# Designing a minibinder for the KH-like domain of Der

A phenylalanine lies on a strand of the KH-like domain of GTPase Der from Chlamydia trachomatis serovar L2b, in a site it shares with tyrosines, lysines and arginines. That domain is the target of a 93-residue minibinder.

Target sequence: TKLSTSLVNKVLASAMQRHHPQVINGKRLRIYYAIHKTTTPFTFLLFINSNSLLTKPYELYLKNTLKAAFNLYRVPFDLEYKAKP

Starting binder: SKEELRKLERKDYQQQAAKVERDIEKAKKKLREMKATGKTGGKSLAELQKIIDTADALLPKIKKAAAAMDEKTFESLKAQAYTIIWPYMPDSD

Co-folded model of the target and the binder:
Amino acid sequence: TKLSTSLVNKVLASAMQRHHPQVINGKRLRIYYAIHKTTTPFTFLLFINSNSLLTKPYELYLKNTLKAAFNLYRVPFDLEYKAKP
Amino acid sequence: SKEELRKLERKDYQQQAAKVERDIEKAKKKLREMKATGKTGGKSLAELQKIIDTADALLPKIKKAAAAMDEKTFESLKAQAYTIIWPYMPDSD
């Protein structure tokens, strides 16, 4: 069963407010929208400004936040990204 | 109580719809700038205008679904809107 898109976006927005992404070359990672793409495996597609602004520590932070919010600790899941052209 | 929960849900839908409206307006501003400057990213002026028109057509449907608290329709319409507008939203707030 797919998770609510509204809830996914609220969780991510709250996480980014609690811990702002790193400034890189004068810009910060921005997530414009996220969708729960699939359930087998769980996949969240994040629309972002640039792949270069996504660091491994911050990606781990987002993954851990989603794991906690949706109790996905025992479920492998993926984050996919689509950057602006 | 159920009435309190319904009021909170209604307010949440209203806030979400308002956010989508603001995001559509930001994207339209960028699209209009692209038309005015001719820096279109490989799209014709007609193609840019069609994107504006499509986003405009979605907005009243999004507001209607929000007012009805129709979760399935509202989420589907929001997803349609963002898949259209996200490339034209600003890099920063």

All structures and binding effects here are computed estimates, and confirming them would take experiments. Every mutation is in the binder, and each variant is compared with its parent, the best design so far.

## Arginine in place of Met89

Problem: Met89, in the binder's tail loop, rests on target Tyr32 and makes a backbone hydrogen bond to target Lys84. How does arginine fare?

Solution: It comes out far behind in the prediction. No reliable pose emerges, but added positive charge may suit this basic surface poorly.

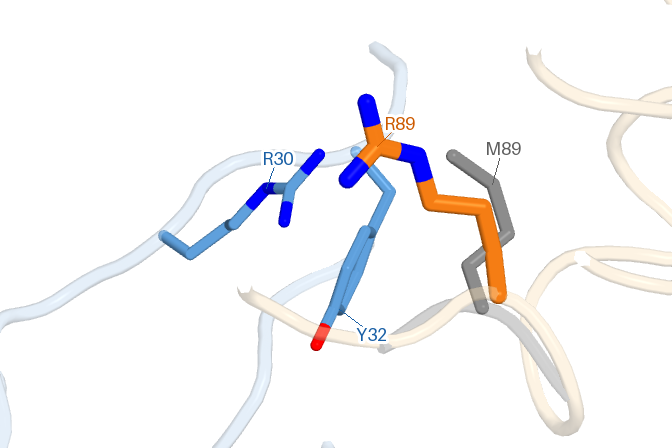
Arginine (orange) in place of Met89 (gray), overlaid on the parent's pose, with target Arg30 and Tyr32 in blue. Each close-up shows one of several predicted models, with close polar atoms joined by dashes; the description keeps to bonds found in a majority of the models.

## Glutamine in place of Asp91

Problem: Asp91, also in the tail, forms salt bridges with the target's Lys27 and Lys84 and hydrogen-bonds to its Tyr32. What does glutamine do?

Solution: Predicted affinity is lower. Gln91 makes only a backbone hydrogen bond to Tyr32, and binder Glu75 and Trp86 lose some packing. The missing salt bridges are the likely cause.

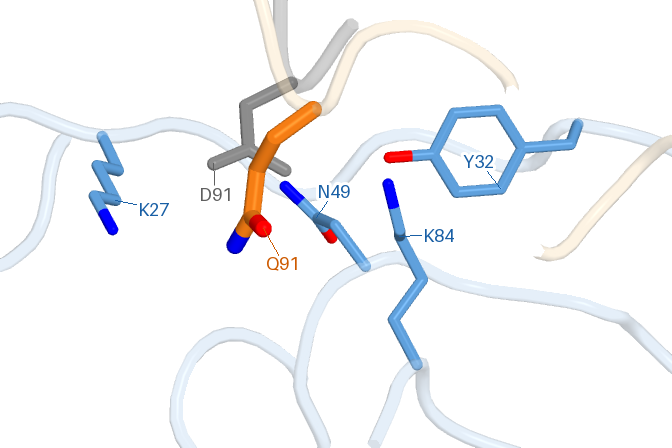
Glutamine in place of Asp91, with target Lys27, Tyr32, Asn49 and Lys84.

## Tyrosine in place of Trp86

Problem: Trp86, in the binder's third helix, nestles among target Tyr32, Phe47, Lys82, Ala83 and Lys84. How does tyrosine compare?

Solution: It brings a predicted gain, and this variant becomes the parent. Tyr86 keeps those neighbors and hydrogen-bonds to the Ala83 backbone, while binder Asp91 gains a backbone hydrogen bond to target Asn49. The smaller ring and its hydroxyl may fit this partly polar spot better.

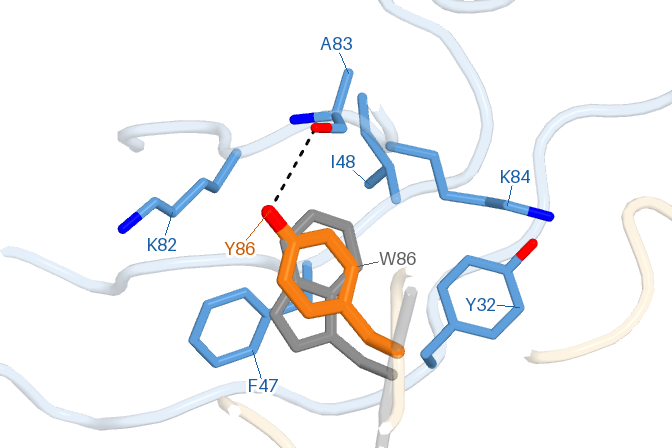
Tyrosine in place of Trp86, with target Tyr32, Phe47, Ile48, Lys82, Ala83 and Lys84.

## Tyrosine in place of Met89

Problem: The tail's Met89 lies against target Tyr32, with a backbone hydrogen bond to target Lys84. What if it becomes tyrosine?

Solution: The predicted loss is large, and the binder cannot be placed with confidence. Since arginine behaves similarly, the position may need a flexible, nonpolar side chain.

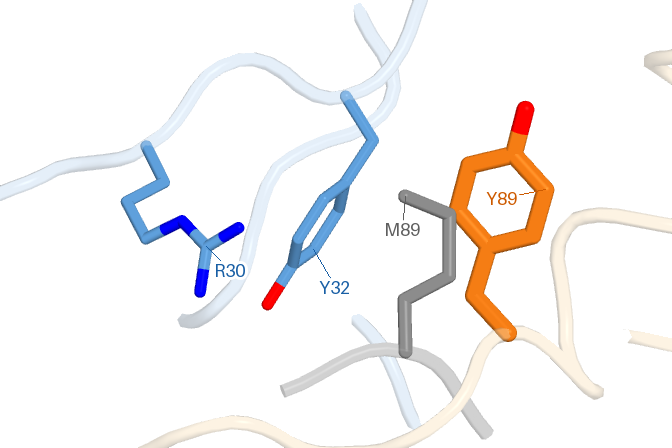
Tyrosine in place of Met89, with target Arg30 and Tyr32.

## Aspartate in place of Pro87

Problem: Pro87, just past the binder's third helix, leans on target Pro85. What is aspartate's effect?

Solution: The calculation strongly disfavors it and yields no trustworthy pose. Proline plausibly provides both a nonpolar contact and a rigid link that steers the tail.

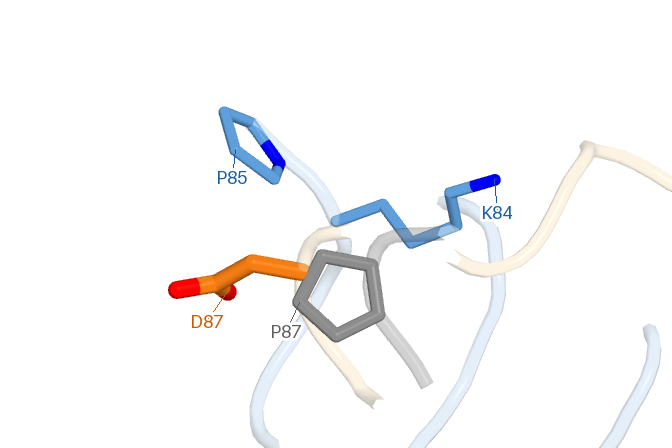
Aspartate in place of Pro87, with target Lys84 and Pro85.

## Phenylalanine in place of Glu75

Problem: Glu75, in the binder's third helix, touches target Thr5 and hydrogen-bonds to the backbone and side chain of target Ser6. How does phenylalanine do?

Solution: Predicted affinity is much lower. The ring contacts both residues without hydrogen bonding, which suggests that packing cannot replace those bonds.

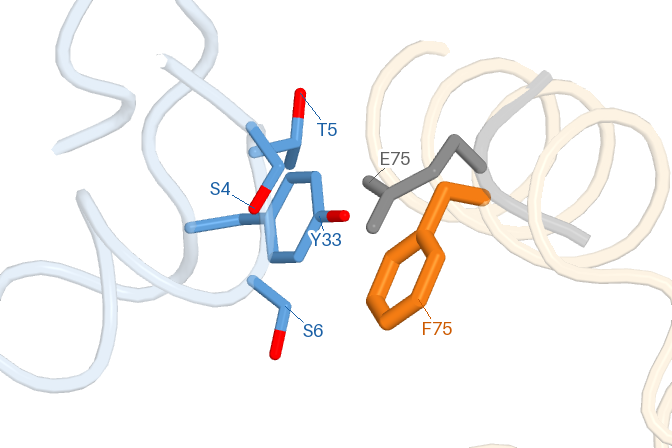
Phenylalanine in place of Glu75, with target Ser4, Thr5, Ser6 and Tyr33.

## Glutamine in place of Glu75

Problem: Glutamine has glutamate's shape without its charge. What happens when it replaces Glu75 beside target Thr5 and Ser6?

Solution: The mutation is predicted to be strongly deleterious. Gln75 touches Ser6 but hydrogen-bonds to target Tyr33 instead. Thr5 and Ser6 begin a helix, whose free backbone NH groups probably prefer a negatively charged partner.

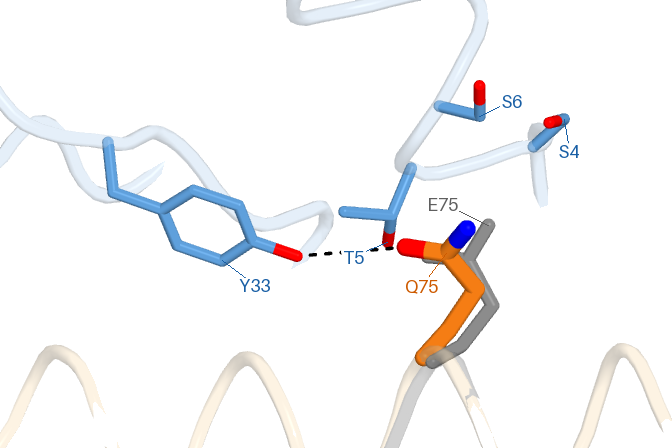
Glutamine in place of Glu75, with target Ser4, Thr5, Ser6 and Tyr33.

## Tryptophan in place of Asp91

Problem: The tail's Asp91 pairs with target Lys27 and Lys84 and has a backbone hydrogen bond to target Asn49. What does tryptophan bring?

Solution: A large predicted loss follows, with no dependable pose. Bulk may compound the cost of removing the charge.

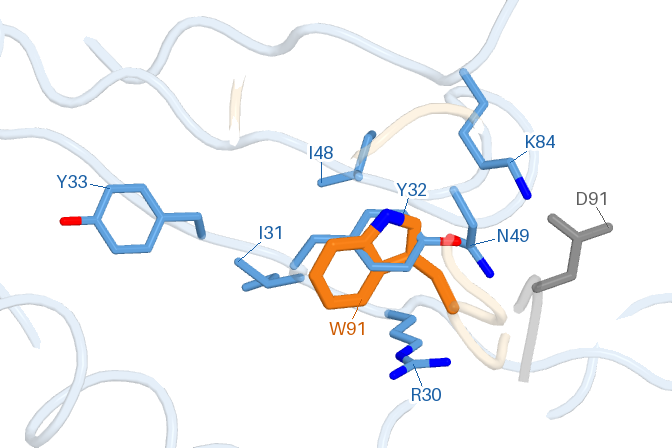
Tryptophan in place of Asp91, overlaid on the parent's pose, with target residues including Arg30, Tyr32, Asn49 and Lys84.

## Valine in place of Ala79

Problem: Ala79, in the binder's third helix, only grazes target Tyr33 and Ile35. How does the larger valine fare?

Solution: It comes out behind in the prediction. Val79 presses on Ile35 and binder Asp91 gains contact with target Lys27, but binder Tyr86 loses its hydrogen bond to target Ala83. Valine's branching may strain or shift the helix.

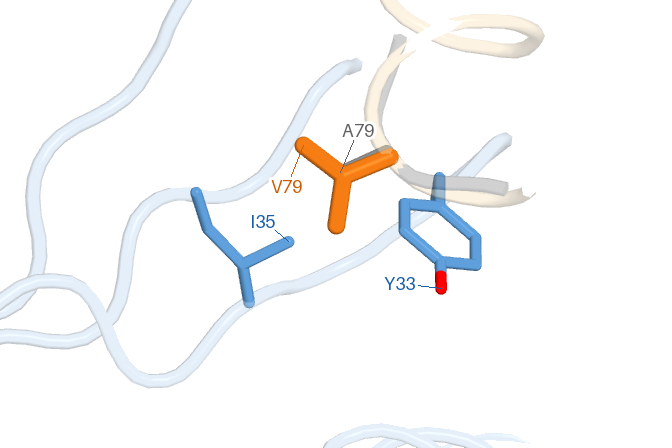
Valine in place of Ala79, with target Tyr33 and Ile35.

## Leucine in place of Glu75

Problem: Binder Glu75 contacts target Thr5 and hydrogen-bonds to target Ser6. What about leucine, a good helix former?

Solution: It is heavily disfavored by the calculation. Leu75 scarcely reaches Thr5, and binder Tyr86 loses its packing against target Tyr32. The lost hydrogen bonds again seem to matter.

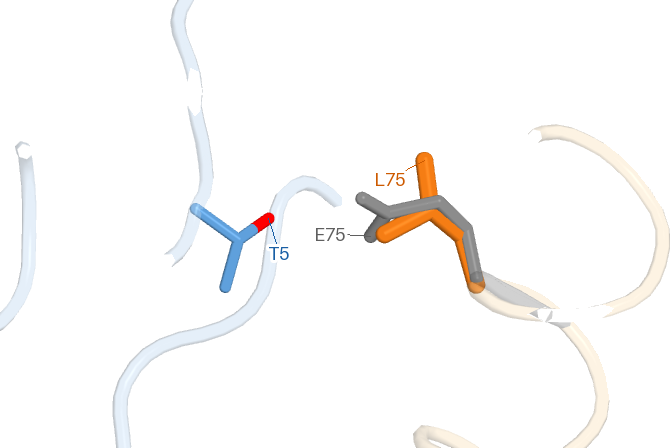
Leucine in place of Glu75, with the parent overlaid on the new pose and target Thr5 shown.

## Asparagine in place of Asp93

Problem: Asp93, the binder's last residue, lies against target Arg30 in a salt bridge. What does neutral asparagine do?

Solution: The mutation is predicted to be neutral, and the parent stays. Asn93 hydrogen-bonds to Arg30, so the salt bridge appears dispensable.

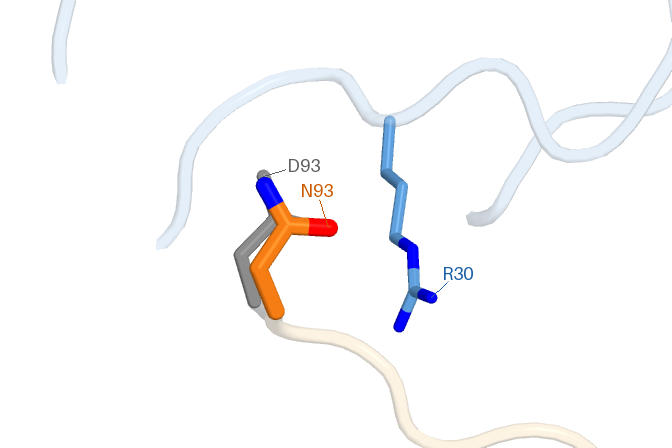
Asparagine in place of Asp93, with target Arg30.

## Glutamine in place of Asp91, alongside Tyr86

Problem: In the current parent, Asp91 bridges target Lys27 and Lys84 and has a backbone hydrogen bond to target Asn49. How does glutamine fare in this setting?

Solution: The result is a predicted loss. The Asn49 bond survives while the salt bridges go, pointing again to charge.

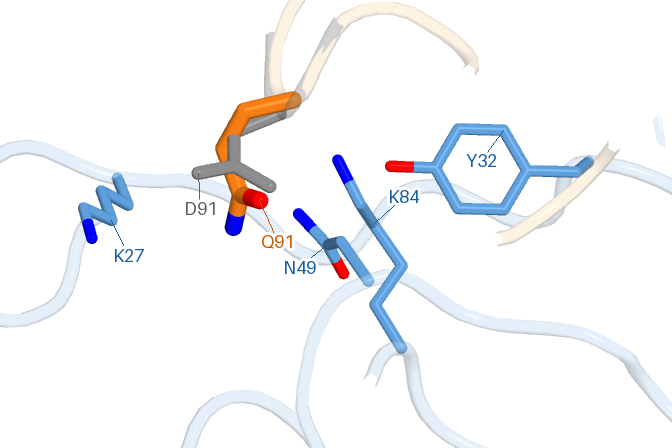
Glutamine in place of Asp91, with target Lys27, Tyr32, Asn49 and Lys84.

## Tyrosine in place of Gln16

Problem: Gln16, in the binder's first helix, hydrogen-bonds to target Ser6. What follows from tyrosine?

Solution: The calculation disfavors it. Tyr16 bonds to target Lys10 instead, and binder Asp12 loses its salt bridge to that lysine, apparently a poor trade.

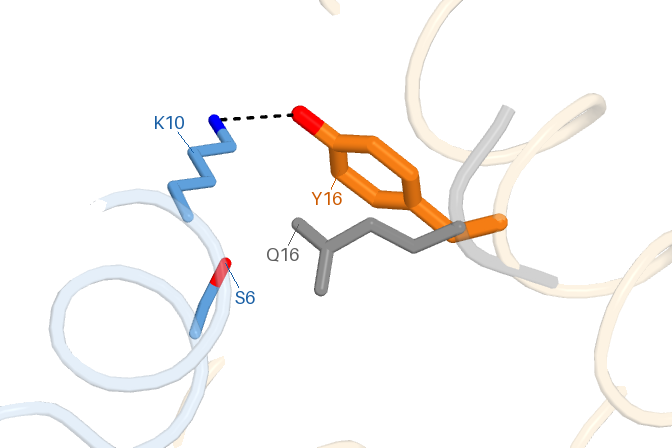
Tyrosine in place of Gln16, with target Ser6 and Lys10.

## Serine in place of Asp93

Problem: At the tail's tip, Asp93 touches and pairs with target Arg30. How does the smaller serine compare?

Solution: Predicted affinity is about the same, so the parent is kept. Ser93 merely brushes Arg30, suggesting that this terminal side chain contributes little.

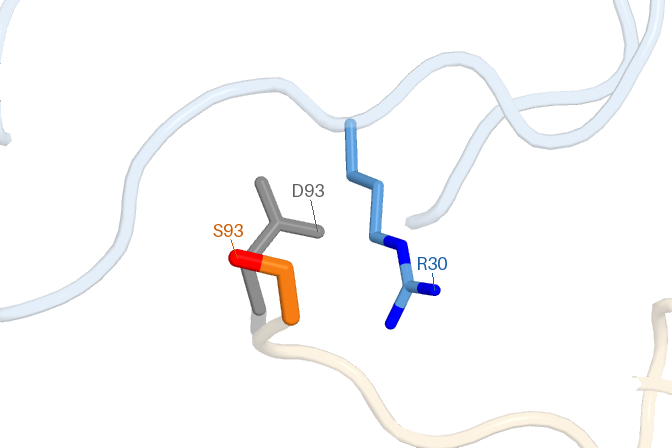
Serine in place of Asp93, with target Arg30.

## Alanine in place of Glu75

Problem: What happens when binder Glu75, with its contact to target Thr5 and hydrogen bonds to target Ser6, is trimmed to alanine?

Solution: The variant comes out behind in the prediction, though less far than the others at this position. Ala75 just skims target Tyr33, and binder Asp91 gains contact with target Lys27. Alanine gives up the hydrogen bonds too, but may avoid the added cost of accommodating a larger, mismatched group.

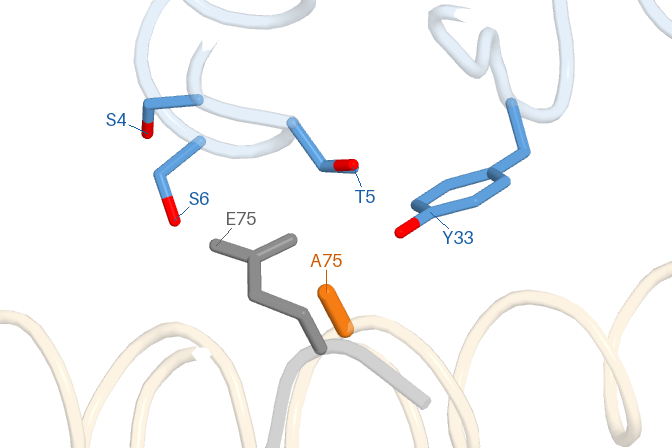
Alanine in place of Glu75, with target Ser4, Thr5, Ser6 and Tyr33.

## Leucine in place of Lys78

Problem: Lys78, in the binder's third helix, hydrogen-bonds to target Ser6. What does leucine do?

Solution: It is predicted to be beneficial and is carried forward. Leu78 settles against target Tyr33, while binder Tyr82 gains contact with target Phe47 and binder Asp91 with target Lys27. Binder Tyr86 loses its packing against target Tyr32 and its bond to target Ala83. Covering the aromatic patch and shedding a positive charge probably outweigh these losses.

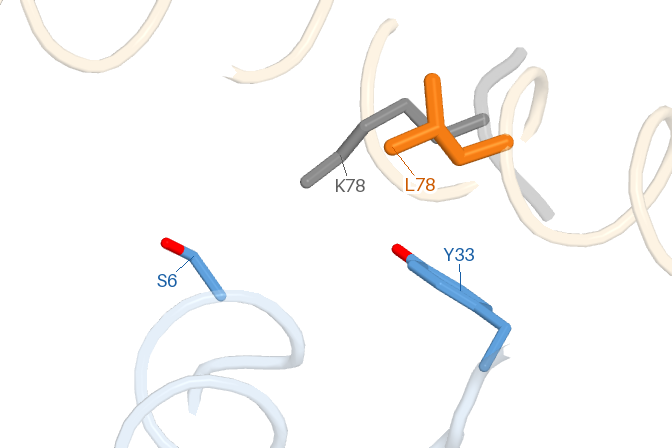
Leucine in place of Lys78, with target Ser6 and Tyr33.

## What this target wants

The best design has tyrosine in place of Trp86 and leucine in place of Lys78, and it comes out far ahead of the start in the prediction.

Final binder: SKEELRKLERKDYQQQAAKVERDIEKAKKKLREMKATGKTGGKSLAELQKIIDTADALLPKIKKAAAAMDEKTFESLLAQAYTIIYPYMPDSD

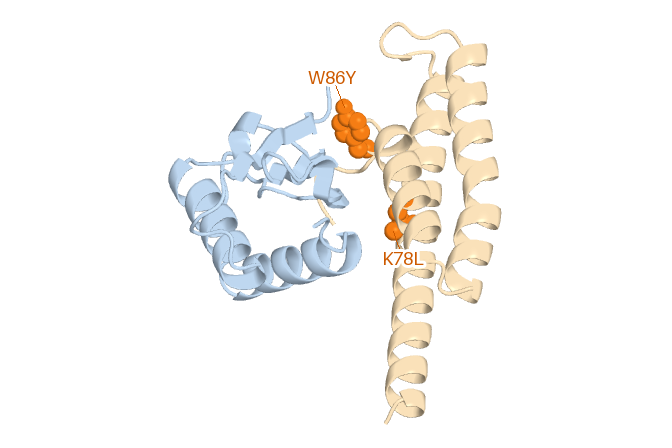
The final complex, with the target pale blue, the binder pale orange, and the mutated Leu78 and Tyr86 side chains as orange spheres.

The predictions favor acids at two binder positions: Glu75, which in the final design hydrogen-bonds to the target's Ser4 and the backbone of its Thr5 and Ser6, and Asp91, paired with target Lys27 and Lys84. Even glutamine is disfavored at both, whereas position 93 tolerates neutral polar residues.

Between these acids, the calculation favors nonpolar and aromatic side chains. The binder's Leu78, small Ala79 and Tyr82 cover the target's Tyr33, Ile35 and Phe47, and binder Tyr86 lies against Phe47 and target residues 82 to 84. It also favors keeping binder Pro87 and Met89, in a tail that makes backbone hydrogen bonds to the target, and Gln16 beside target Ser6. The predictions argue against removing either key acid, and against arginine or tyrosine at 89, aspartate at 87, valine at 79 and tyrosine at 16.